# Fitting an antibody to the loops of a Rieske protein

An arginine sits on a loop of this Rieske (2Fe-2S) protein, between a proline and a histidine, where both chains of an antibody Fv can reach it. Nothing here has been tested in an assay: the structures and all effects on binding are a model's predictions.

The target: MGQWIEACGTDEISEGAMRSITLEGKEILLARASDRFYAAENRCPHMGARLSEGALAGTVVTCPRHGSRFALTDGKVIEWAKLPPIISKVSKMIRRPRGLLTFPVKVENGRISVEI

The starting antibody: VH: DVQLQESGPSLVKPSQTLSLTCSVTGDLSYLEYVSWIRKFPGNRLEYMGYVILEGLALYNPSLKSRISITRDTSKNQYYLDLNSVTTEDTATYYCANSGLEYWGQGTLVTVSA VL: DIVLTQSPATLSVTPGNSVSLSCRASQSVSHYLHWYQQKSHESPRLLIKYTLIRDSGIPSRFRGRGRGTRFRLSINSVETEDFGMYFCQQSDGDISTFGGGTKLEIK

The two are predicted to dock like this:
């Protein structure tokens, strides 16, 4: 059973922007797109890079380390990191594609809360 | 941060083998594989190839009969060998990390009789 | 090989003005397009990775955009330190390739 935790005010995140916030020891990515708010794990499923340091285009986040892309709406993998051919065969960098964990968001009285 | 530094001879005669070393220090978590890149006179850049920590390499097809990229992980050193050089191999040679975020300072190698 | 064609070859600008540099790929490279600056006697410096993401320490006046085969690097309010060579690089193919470069010079 999840618990609603207040994260920040709506005015602390500009349209098209992202930020990282720690809630109950979890590193959470908060994003604003088309005047809606999204929450997800901030660590990329591939190798743990901070997604808040990447880029947001619409509701799609791009990981800054290897370029994986995820939809913030449902966490679906849009594009998994494309690795050079030799690395794809033998490297410890190989990971099975995994979607981004997302969390419910609600806004009440100009405050954003996330269900953890 | 990771630091890379190229070393080796600055002058090589035609038909000889050009051999360079890339020495790597700092935060090795930035080092997934090491690339070699060269810049010709006239500002053209060419990606030569890379080697992963497991020792496998992939080369630019234009060089694959002449190039070898190897490594010694105990020394954090990566090696470029280019065989049968000609004056057209005159270039500044760089090593870089996997994302090409960190580059060595470059070493000019002149191939001349 | 994936060919990257940069234009213009040379761009003259007065400091304070804004510019846009073009890179076109011979086939789609998705978002695997990166931008570098190289000043005389220096190594290349990564500016923008994966089309949109500024590398650490890169001023916000540098912005990338594009997708597929058409990419641009914008520099808003060019500063004197910005003059030099600019290269695009793709990492979608088995072997990376670079564009021929654009020289940004003072007008």
């Amino acid at each position: 059973m999840g618990q609603w935790i207040e994260a920040c005010g709506t005015d602390e995140i500009s349209e098209g922007a992202m930020r990282s916030i720690t809630l109950e020891g979890k590193e959470i990515l908060l994003a604003r797109a088309s005047d809606r708010f999204y929450a997800a794990e901030n660590r990329c499923p591939h190798m743990g890079a901070r997604l808040s340091e990447g880029a947001l285009a619409g509701t799609v986040v791009t990981c800054p380390r290897h370029g994986s892309r995820f939809a913030l709406t449902d966490g679906k993998v849009i594009e998994w990191a494309k690795l050079p051919p030799i690395i794809s065969k033998v490297s410890k960098m190989i990971r099975r594609p995994r979607g981004l964990l997302t969390f419910p968001v609600k806004v009440e009285n100009g405050r954003i809360s996330v269900e953890i | 941060d990771v630091q890379l530094q190229e070393s080796g001879p600055s002058l090589v005669k035609p038909s000889q083998t050009l051999s360079l070393t890339c020495s790597v220090t700092g935060d090795l978590s930035y080092l997934e594989y090491v690339s070699w890149i060269r810049k010709f006179p006239g500002n053209r850049l060419e990606y030569m190839g890379y080697v992963i920590l497991e020792g496998l390499a992939l080369y630019n097809p234009s060089l694959k009969s002449r190039i070898s990229i190897t490594r010694d992980t105990s020394k954090n050193q990566y090696y470029l060998d280019l065989n049968s050089v000609t004056t057209e191999d005159t270039a500044t040679y760089y090593c870089a990390n996997s994302g090409l975020e960190y580059w060595g300072q470059g070493t000019l190698v002149t191939v001349s009789a | 090989d994936i060919v990257l064609t940069q234009s213009p070859a040379t761009l003259s600008v007065t400091p304070g003005n804004s510019v846009s540099l073009s890179c076109r790929a011979s086939q789609s490279v998705s978002h695997y397009l990166h931008w570098y600056q190289q000043k005389s006697h220096e190594s290349p410096r990564l500016l923008i990775k994966y089309t949109l993401i500024r590398d650490s320490g890169i001023p916000s006046r540098f912005r990338g955009r594009g997708r597929g085969t058409r990419f641009r690097l914008s520099i808003n309010s060019v500063e004197t330190e910005d003059f030099g060579m600019y290269f695009c690089q793709q990492s979608d193919g088995d072997i990376s390739t670079f564009g021929g470069g654009t020289k940004l010079e003072i007008k």

Numbering runs sequentially along each chain. Antibody residues are marked heavy-chain or light-chain, and all others are the target's.

That arginine is Arg65, which starts in a salt bridge with heavy-chain Glu32. The light chain also covers the stretch around Ala55 and a charged patch of Arg69, Glu79 and Lys82, while the heavy chain meets a nonpolar loop from Pro84 to Ile87. Each step is compared with the reference, the best design so far.

## The CDR-H2 and CDR-L2 footprints

Step 1: what do heavy-chain L56P and light-chain Y50A do?

Prediction: the variant binds far more weakly, and the model cannot place it reliably. In the reference, heavy-chain Leu56 touches Ile86, while light-chain Tyr50 lies along Arg65, His66 and Gly67 and hydrogen-bonds to the Arg65 backbone. Alanine offers neither ring nor hydroxyl, and proline may distort CDR-H2. Either could be responsible.

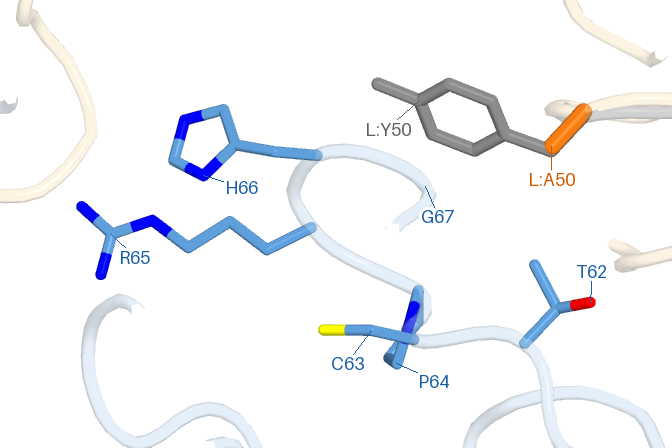
Light-chain Y50A laid onto the reference's pose near Arg65 and His66, with the old side chain gray, the new one orange and target residues blue. These views use one predicted model apiece and draw its polar contacts as dashes; some don't hold up in repeat predictions, and the text doesn't count them.

Step 2: how do heavy-chain I52T and light-chain D92Y fare?

Prediction: binding improves, and this pair becomes the reference. Heavy-chain Thr52 keeps isoleucine's contact with Ile87 but leaves Ile86. In CDR-L3, light-chain Tyr92 retains the backbone hydrogen bond to Lys82 and trades a salt bridge for contact with its ring. Lysine's long hydrocarbon stem can suit an aromatic neighbor, though neither mutation can be credited alone.

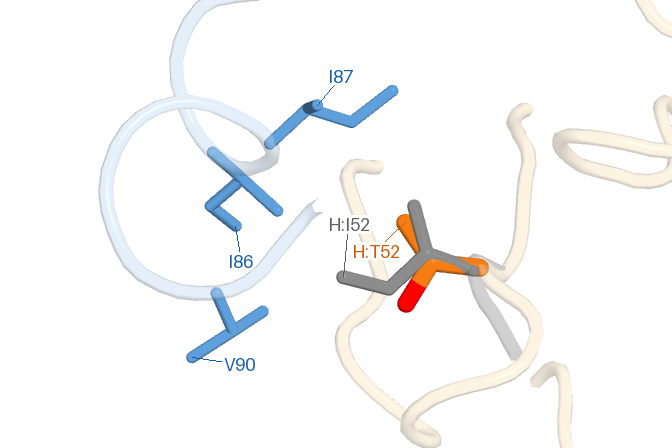
Heavy-chain I52T beside Ile86, Ile87 and Val90.

Step 3: what about heavy-chain A57F with light-chain H31E?

Prediction: it binds much worse, with no dependable placement. Heavy-chain Ala57 only grazes Ile86, whereas light-chain His31 hydrogen-bonds to Glu79 and the Gly67 backbone and rests against Arg69. A glutamate there might repel Glu79, or the phenylalanine might crowd CDR-H2.

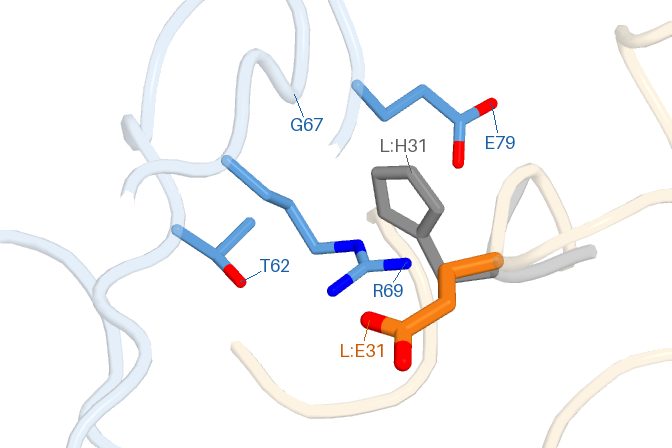
Light-chain H31E near Gly67, Arg69 and Glu79.

Step 4: does light-chain L52V make a difference?

Prediction: binding is essentially unchanged, so the reference stays. In CDR-L2, leucine sits against Ala55, which the shorter valine hardly reaches. That contact seems to contribute little.

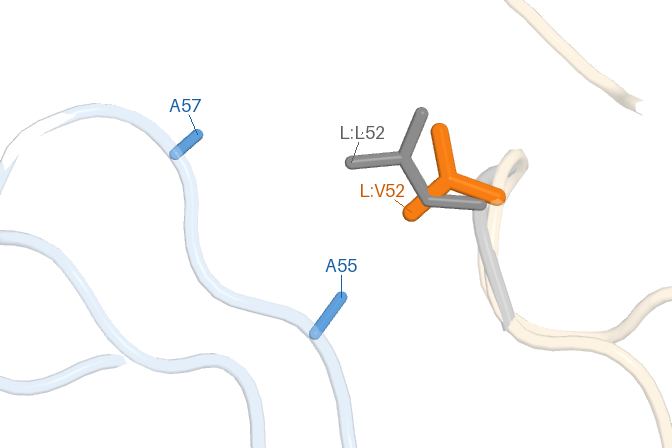
Light-chain L52V beside Ala55 and Ala57.

## CDR-H1, CDR-L1 and their neighbors

Step 5: what follows from heavy-chain Y30H and light-chain Y32E?

Prediction: the design binds more weakly. Heavy-chain His30 gains a hydrogen bond to Arg65, where tyrosine had no lasting contact. But light-chain Glu32 gives up its predecessor's contact and backbone hydrogen bond with Lys82, and brings a negative charge near Glu79. Heavy-chain Ser29 also loses its backbone hydrogen bond to Arg65. Repulsion plausibly contributes to the decline.

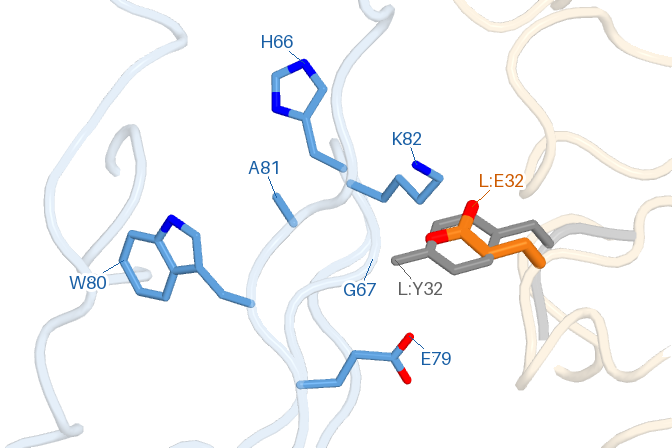
Light-chain Y32E near Glu79 and Lys82.

Step 6: how does the target take heavy-chain Y33Q and L56Y?

Prediction: binding is reduced. Heavy-chain Tyr33 covers Pro84 and Ile87, while glutamine just brushes Pro84. Heavy-chain Tyr56 meets Ile86 and Val90 as leucine did, and the heavy-chain Ser29 bond to Arg65 disappears. Removing a ring from a nonpolar surface is the likelier cost.

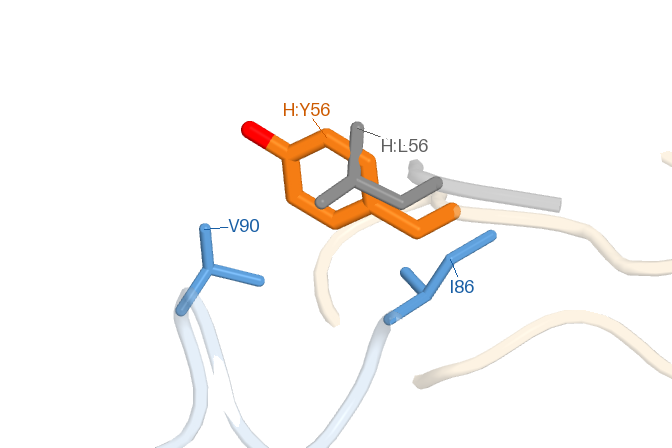
Heavy-chain L56Y beside Ile86 and Val90.

Step 7: what happens with light-chain H31L and Y32F?

Prediction: this variant binds worse. Light-chain Leu31 still touches Arg69 but cannot make histidine's hydrogen bonds to Gly67 and Glu79. Light-chain Phe32 lies against Glu79 and Lys82, without tyrosine's bond to the Lys82 backbone. This patch appears to want polar partners as well as a close fit.

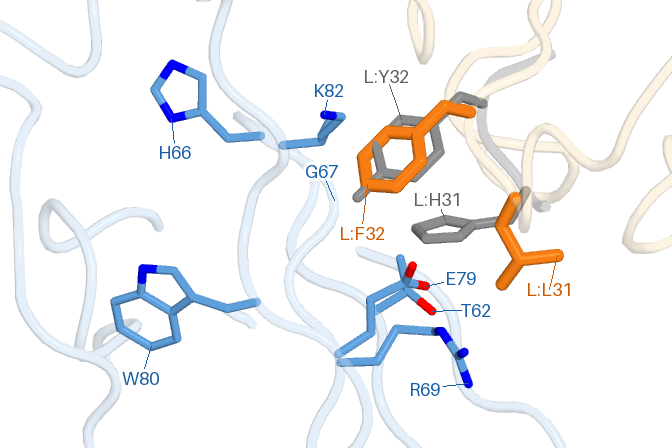
Light-chain H31L and Y32F among Gly67, Arg69, Glu79 and Lys82.

Step 8: and light-chain S30D with H31K?

Prediction: binding drops sharply. Light-chain Lys31 keeps the Gly67 bond and forms a salt bridge with Glu79, but sits near the positive Arg69. Light-chain Asp30 replaces serine's hydrogen bond to Glu79 with a like charge. The antibody shifts, and the heavy chain loses contacts with Pro84 and Ile87. With opposite charges so close on the target, attracting one may mean repelling the other.

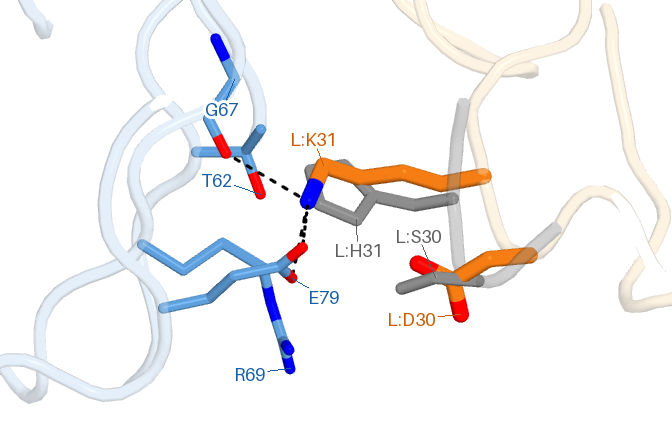
Light-chain S30D and H31K near Arg69 and Glu79.

## Around Arg65 and Pro64

Step 9: what does heavy-chain Y30E do?

Prediction: binding stays about the same, and the reference is kept. Tyrosine has no stable contact here, and glutamate only skims Arg65, forming no salt bridge. Heavy-chain Ser29 loses its bond to Arg65 and heavy-chain Thr52 leaves Ile87, apparently at little net cost.

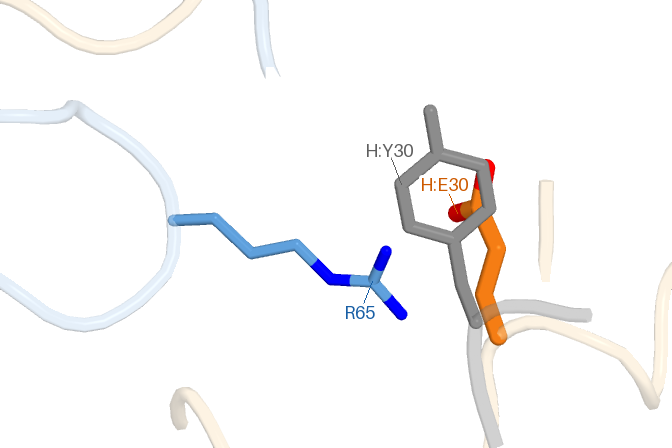
Heavy-chain Y30E near Arg65.

Step 10: how do heavy-chain E32D and light-chain I53W fare?

Prediction: the design binds far worse, and its placement is uncertain. Heavy-chain Glu32 pairs with Arg65, hydrogen-bonds to His66 and touches Met93. Light-chain Ile53 nestles among Gly54, Ala55, Thr62 and Pro64. Aspartate may be too short for the first role, or tryptophan too bulky for the second.

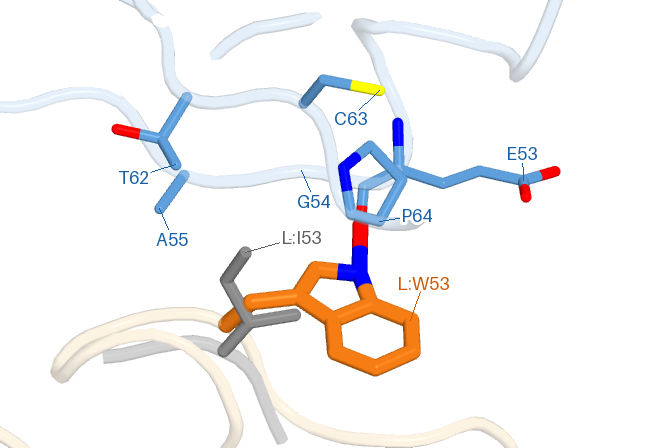
Light-chain I53W among Gly54, Ala55, Thr62 and Pro64.

Step 11: what comes of heavy-chain E32H and light-chain D94I?

Prediction: binding is greatly reduced, again without a trustworthy pose. Histidine lacks the negative charge that heavy-chain Glu32 offers Arg65, whereas light-chain Asp94 simply leans on Pro85. The missing salt bridge is the stronger suspect, but the pair cannot be separated.

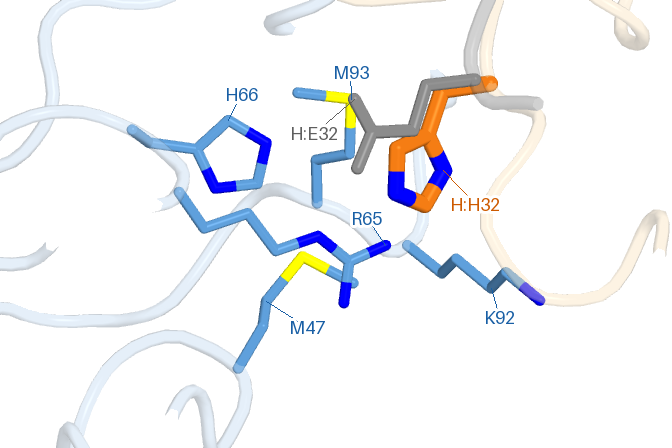
Heavy-chain E32H laid onto the reference's pose near Arg65, His66 and Met93.

Step 12: what is the effect of heavy-chain G99L?

Prediction: the variant binds much more tightly and becomes the reference. Glycine in CDR-H3 has no persistent contact, but leucine reaches Arg65, probably shielding its hydrocarbon stem. The fit changes elsewhere too: heavy-chain Glu54 gains Ser88, and heavy-chain Leu56 gains Ile87 and Ser88. Heavy-chain Tyr33 and Thr52 leave Ile87, and light-chain Tyr32 loses its bond to the Lys82 backbone. The gain belongs to this one mutation, though some may come through that resettling.

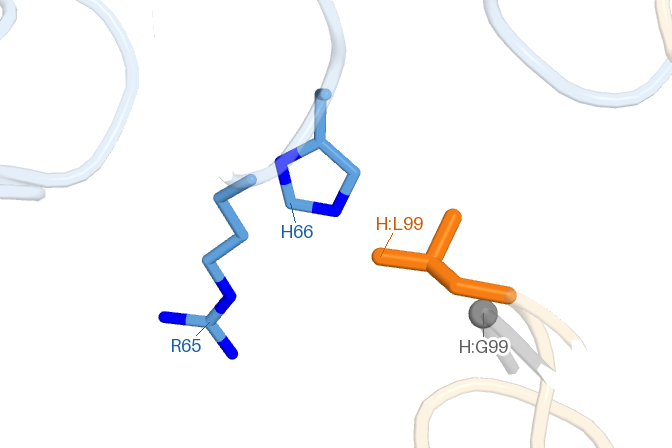
Heavy-chain G99L beside Arg65 and His66.

## From the Ala55 patch to the Pro85 loop

Step 13: how does light-chain I53N fare?

Prediction: it binds far more weakly. Asparagine stays against Gly54 and Ala55 and hydrogen-bonds to the Glu53 backbone, but loses Thr62 and Pro64. A new salt bridge from heavy-chain Glu101 to Arg65 does not compensate, and CDR-H2 loses contacts with Ile87 and Ser88. Nonpolar filling seems worth more here than a hydrogen bond.

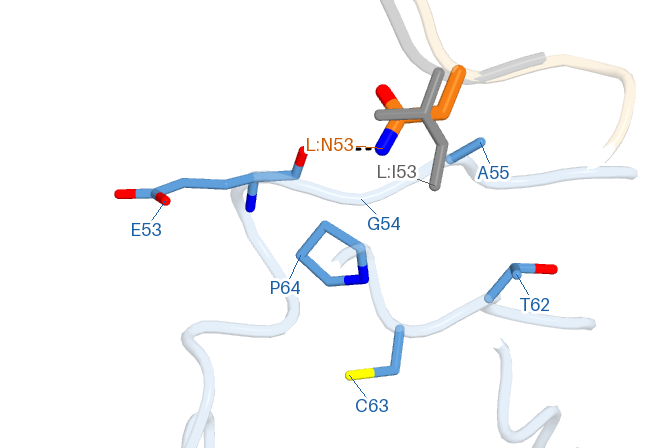
Light-chain I53N near Glu53, Ala55, Thr62 and Pro64.

Step 14: what about light-chain H31Q and L52I?

Prediction: binding is much reduced. Light-chain Ile52 touches Ala55 as leucine does. Light-chain Gln31 keeps Arg69 but loses Glu79 and the Gly67 hydrogen bond, while heavy-chain Tyr50 loses its bond to the Ile86 backbone. Since valine is tolerated at light-chain 52, suspicion falls on replacing the histidine.

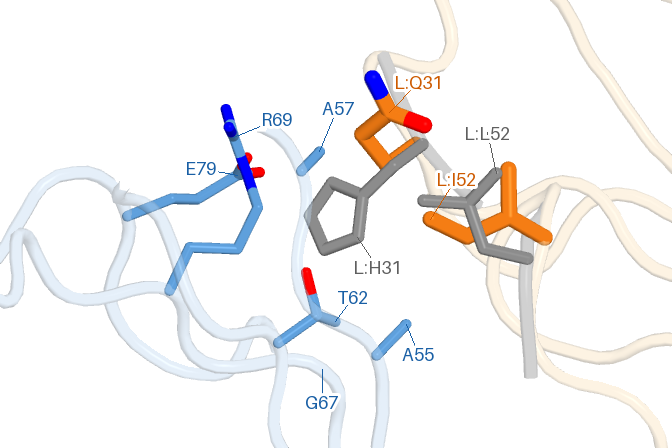
Light-chain H31Q and L52I with Ala55, Gly67, Arg69 and Glu79.

Step 15: what do heavy-chain S29L and light-chain Y50F do?

Prediction: the design binds much worse. Heavy-chain Leu29 preserves the backbone hydrogen bond to Arg65. Light-chain Phe50 still covers Pro64 through Gly67, but has no hydroxyl for the Arg65 backbone, and CDR-H2 slips off Ser88. The hydroxyl may be an anchor, although the leucine could share the blame.

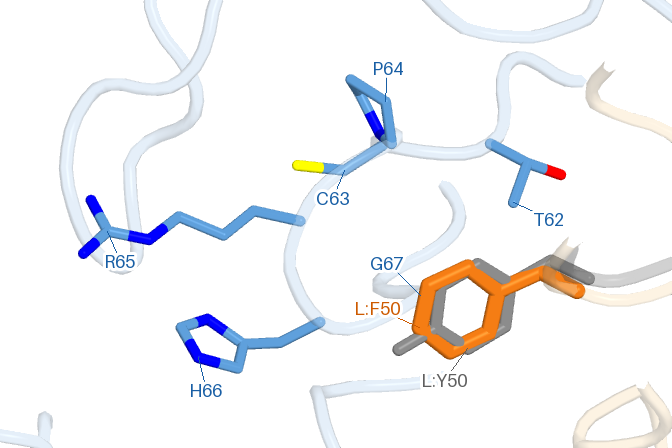
Light-chain Y50F along Pro64, Arg65, His66 and Gly67.

Step 16: does heavy-chain L58H change anything?

Prediction: binding weakens. Histidine touches Pro85 and Ile86 just as leucine does, so those contacts alone do not explain it. A polar ring may suit this greasy surface less well. Nearby, heavy-chain Tyr33 and Tyr50 pick up Ile87 as heavy-chain Leu56 loses Ile87 and Ser88.

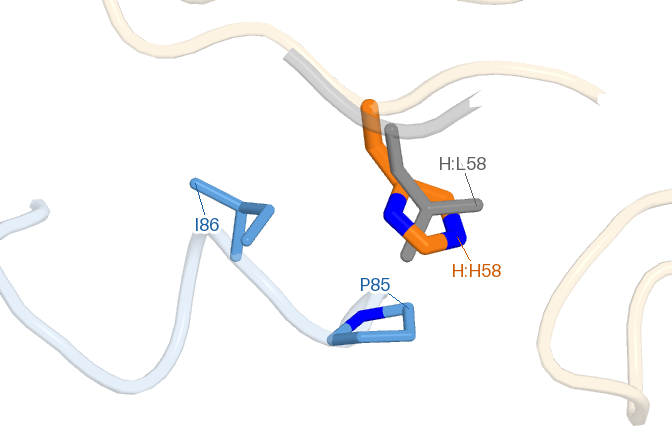
Heavy-chain L58H against Pro85 and Ile86.

Step 17: what happens with light-chain I53S?

Prediction: the variant binds far worse. Serine touches Gly54 and hydrogen-bonds to the Ala55 backbone, but leaves Thr62 and Pro64 uncovered, and CDR-H2 loses Ser88. As with asparagine, a new polar bond apparently cannot replace isoleucine's fit.

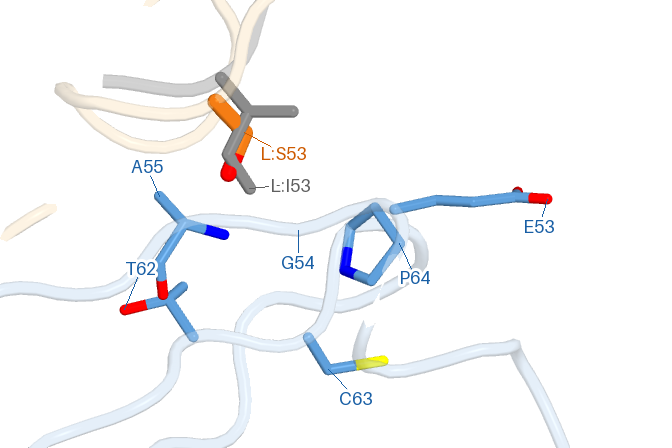
Light-chain I53S near Gly54, Ala55, Thr62 and Pro64.

## The whole interface

The best design is the reference from step 12, carrying heavy-chain I52T and G99L and light-chain D92Y. It is predicted to bind far more tightly than the start, with a confidently modelled interface.

Its sequence: VH: DVQLQESGPSLVKPSQTLSLTCSVTGDLSYLEYVSWIRKFPGNRLEYMGYVTLEGLALYNPSLKSRISITRDTSKNQYYLDLNSVTTEDTATYYCANSLLEYWGQGTLVTVSA VL: DIVLTQSPATLSVTPGNSVSLSCRASQSVSHYLHWYQQKSHESPRLLIKYTLIRDSGIPSRFRGRGRGTRFRLSINSVETEDFGMYFCQQSYGDISTFGGGTKLEIK

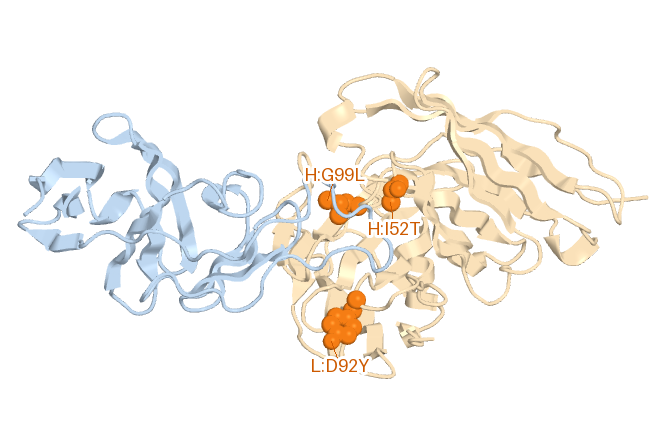
The final complex, with the target pale blue, the antibody pale orange and side chains that differ from the start as orange spheres.

The predictions favor surrounding Arg65 with a leucine at heavy-chain 99, a glutamate at heavy-chain 32 and a tyrosine at light-chain 50. They also favor a mid-sized nonpolar residue, isoleucine, at light-chain 53 against Thr62 and Pro64. Along the Pro84 to Ser88 loop, they prefer tyrosine at heavy-chain 33 and leucine at heavy-chain 58, with heavy-chain Leu56 adding cover.

Near Arg69, Glu79 and Lys82, the favored partners are uncharged hydrogen bonders: light-chain Ser30, His31 and Tyr32. Single mutations support the choices at heavy-chain 58 and 99 and light-chain 53; the rest are inferred from pairs. Heavy-chain 30 and light-chain 52 show some latitude.

The predictions argue against acids beside Glu79, a positive charge beside Arg69, and polar side chains on the nonpolar patches, even when they bring a new hydrogen bond.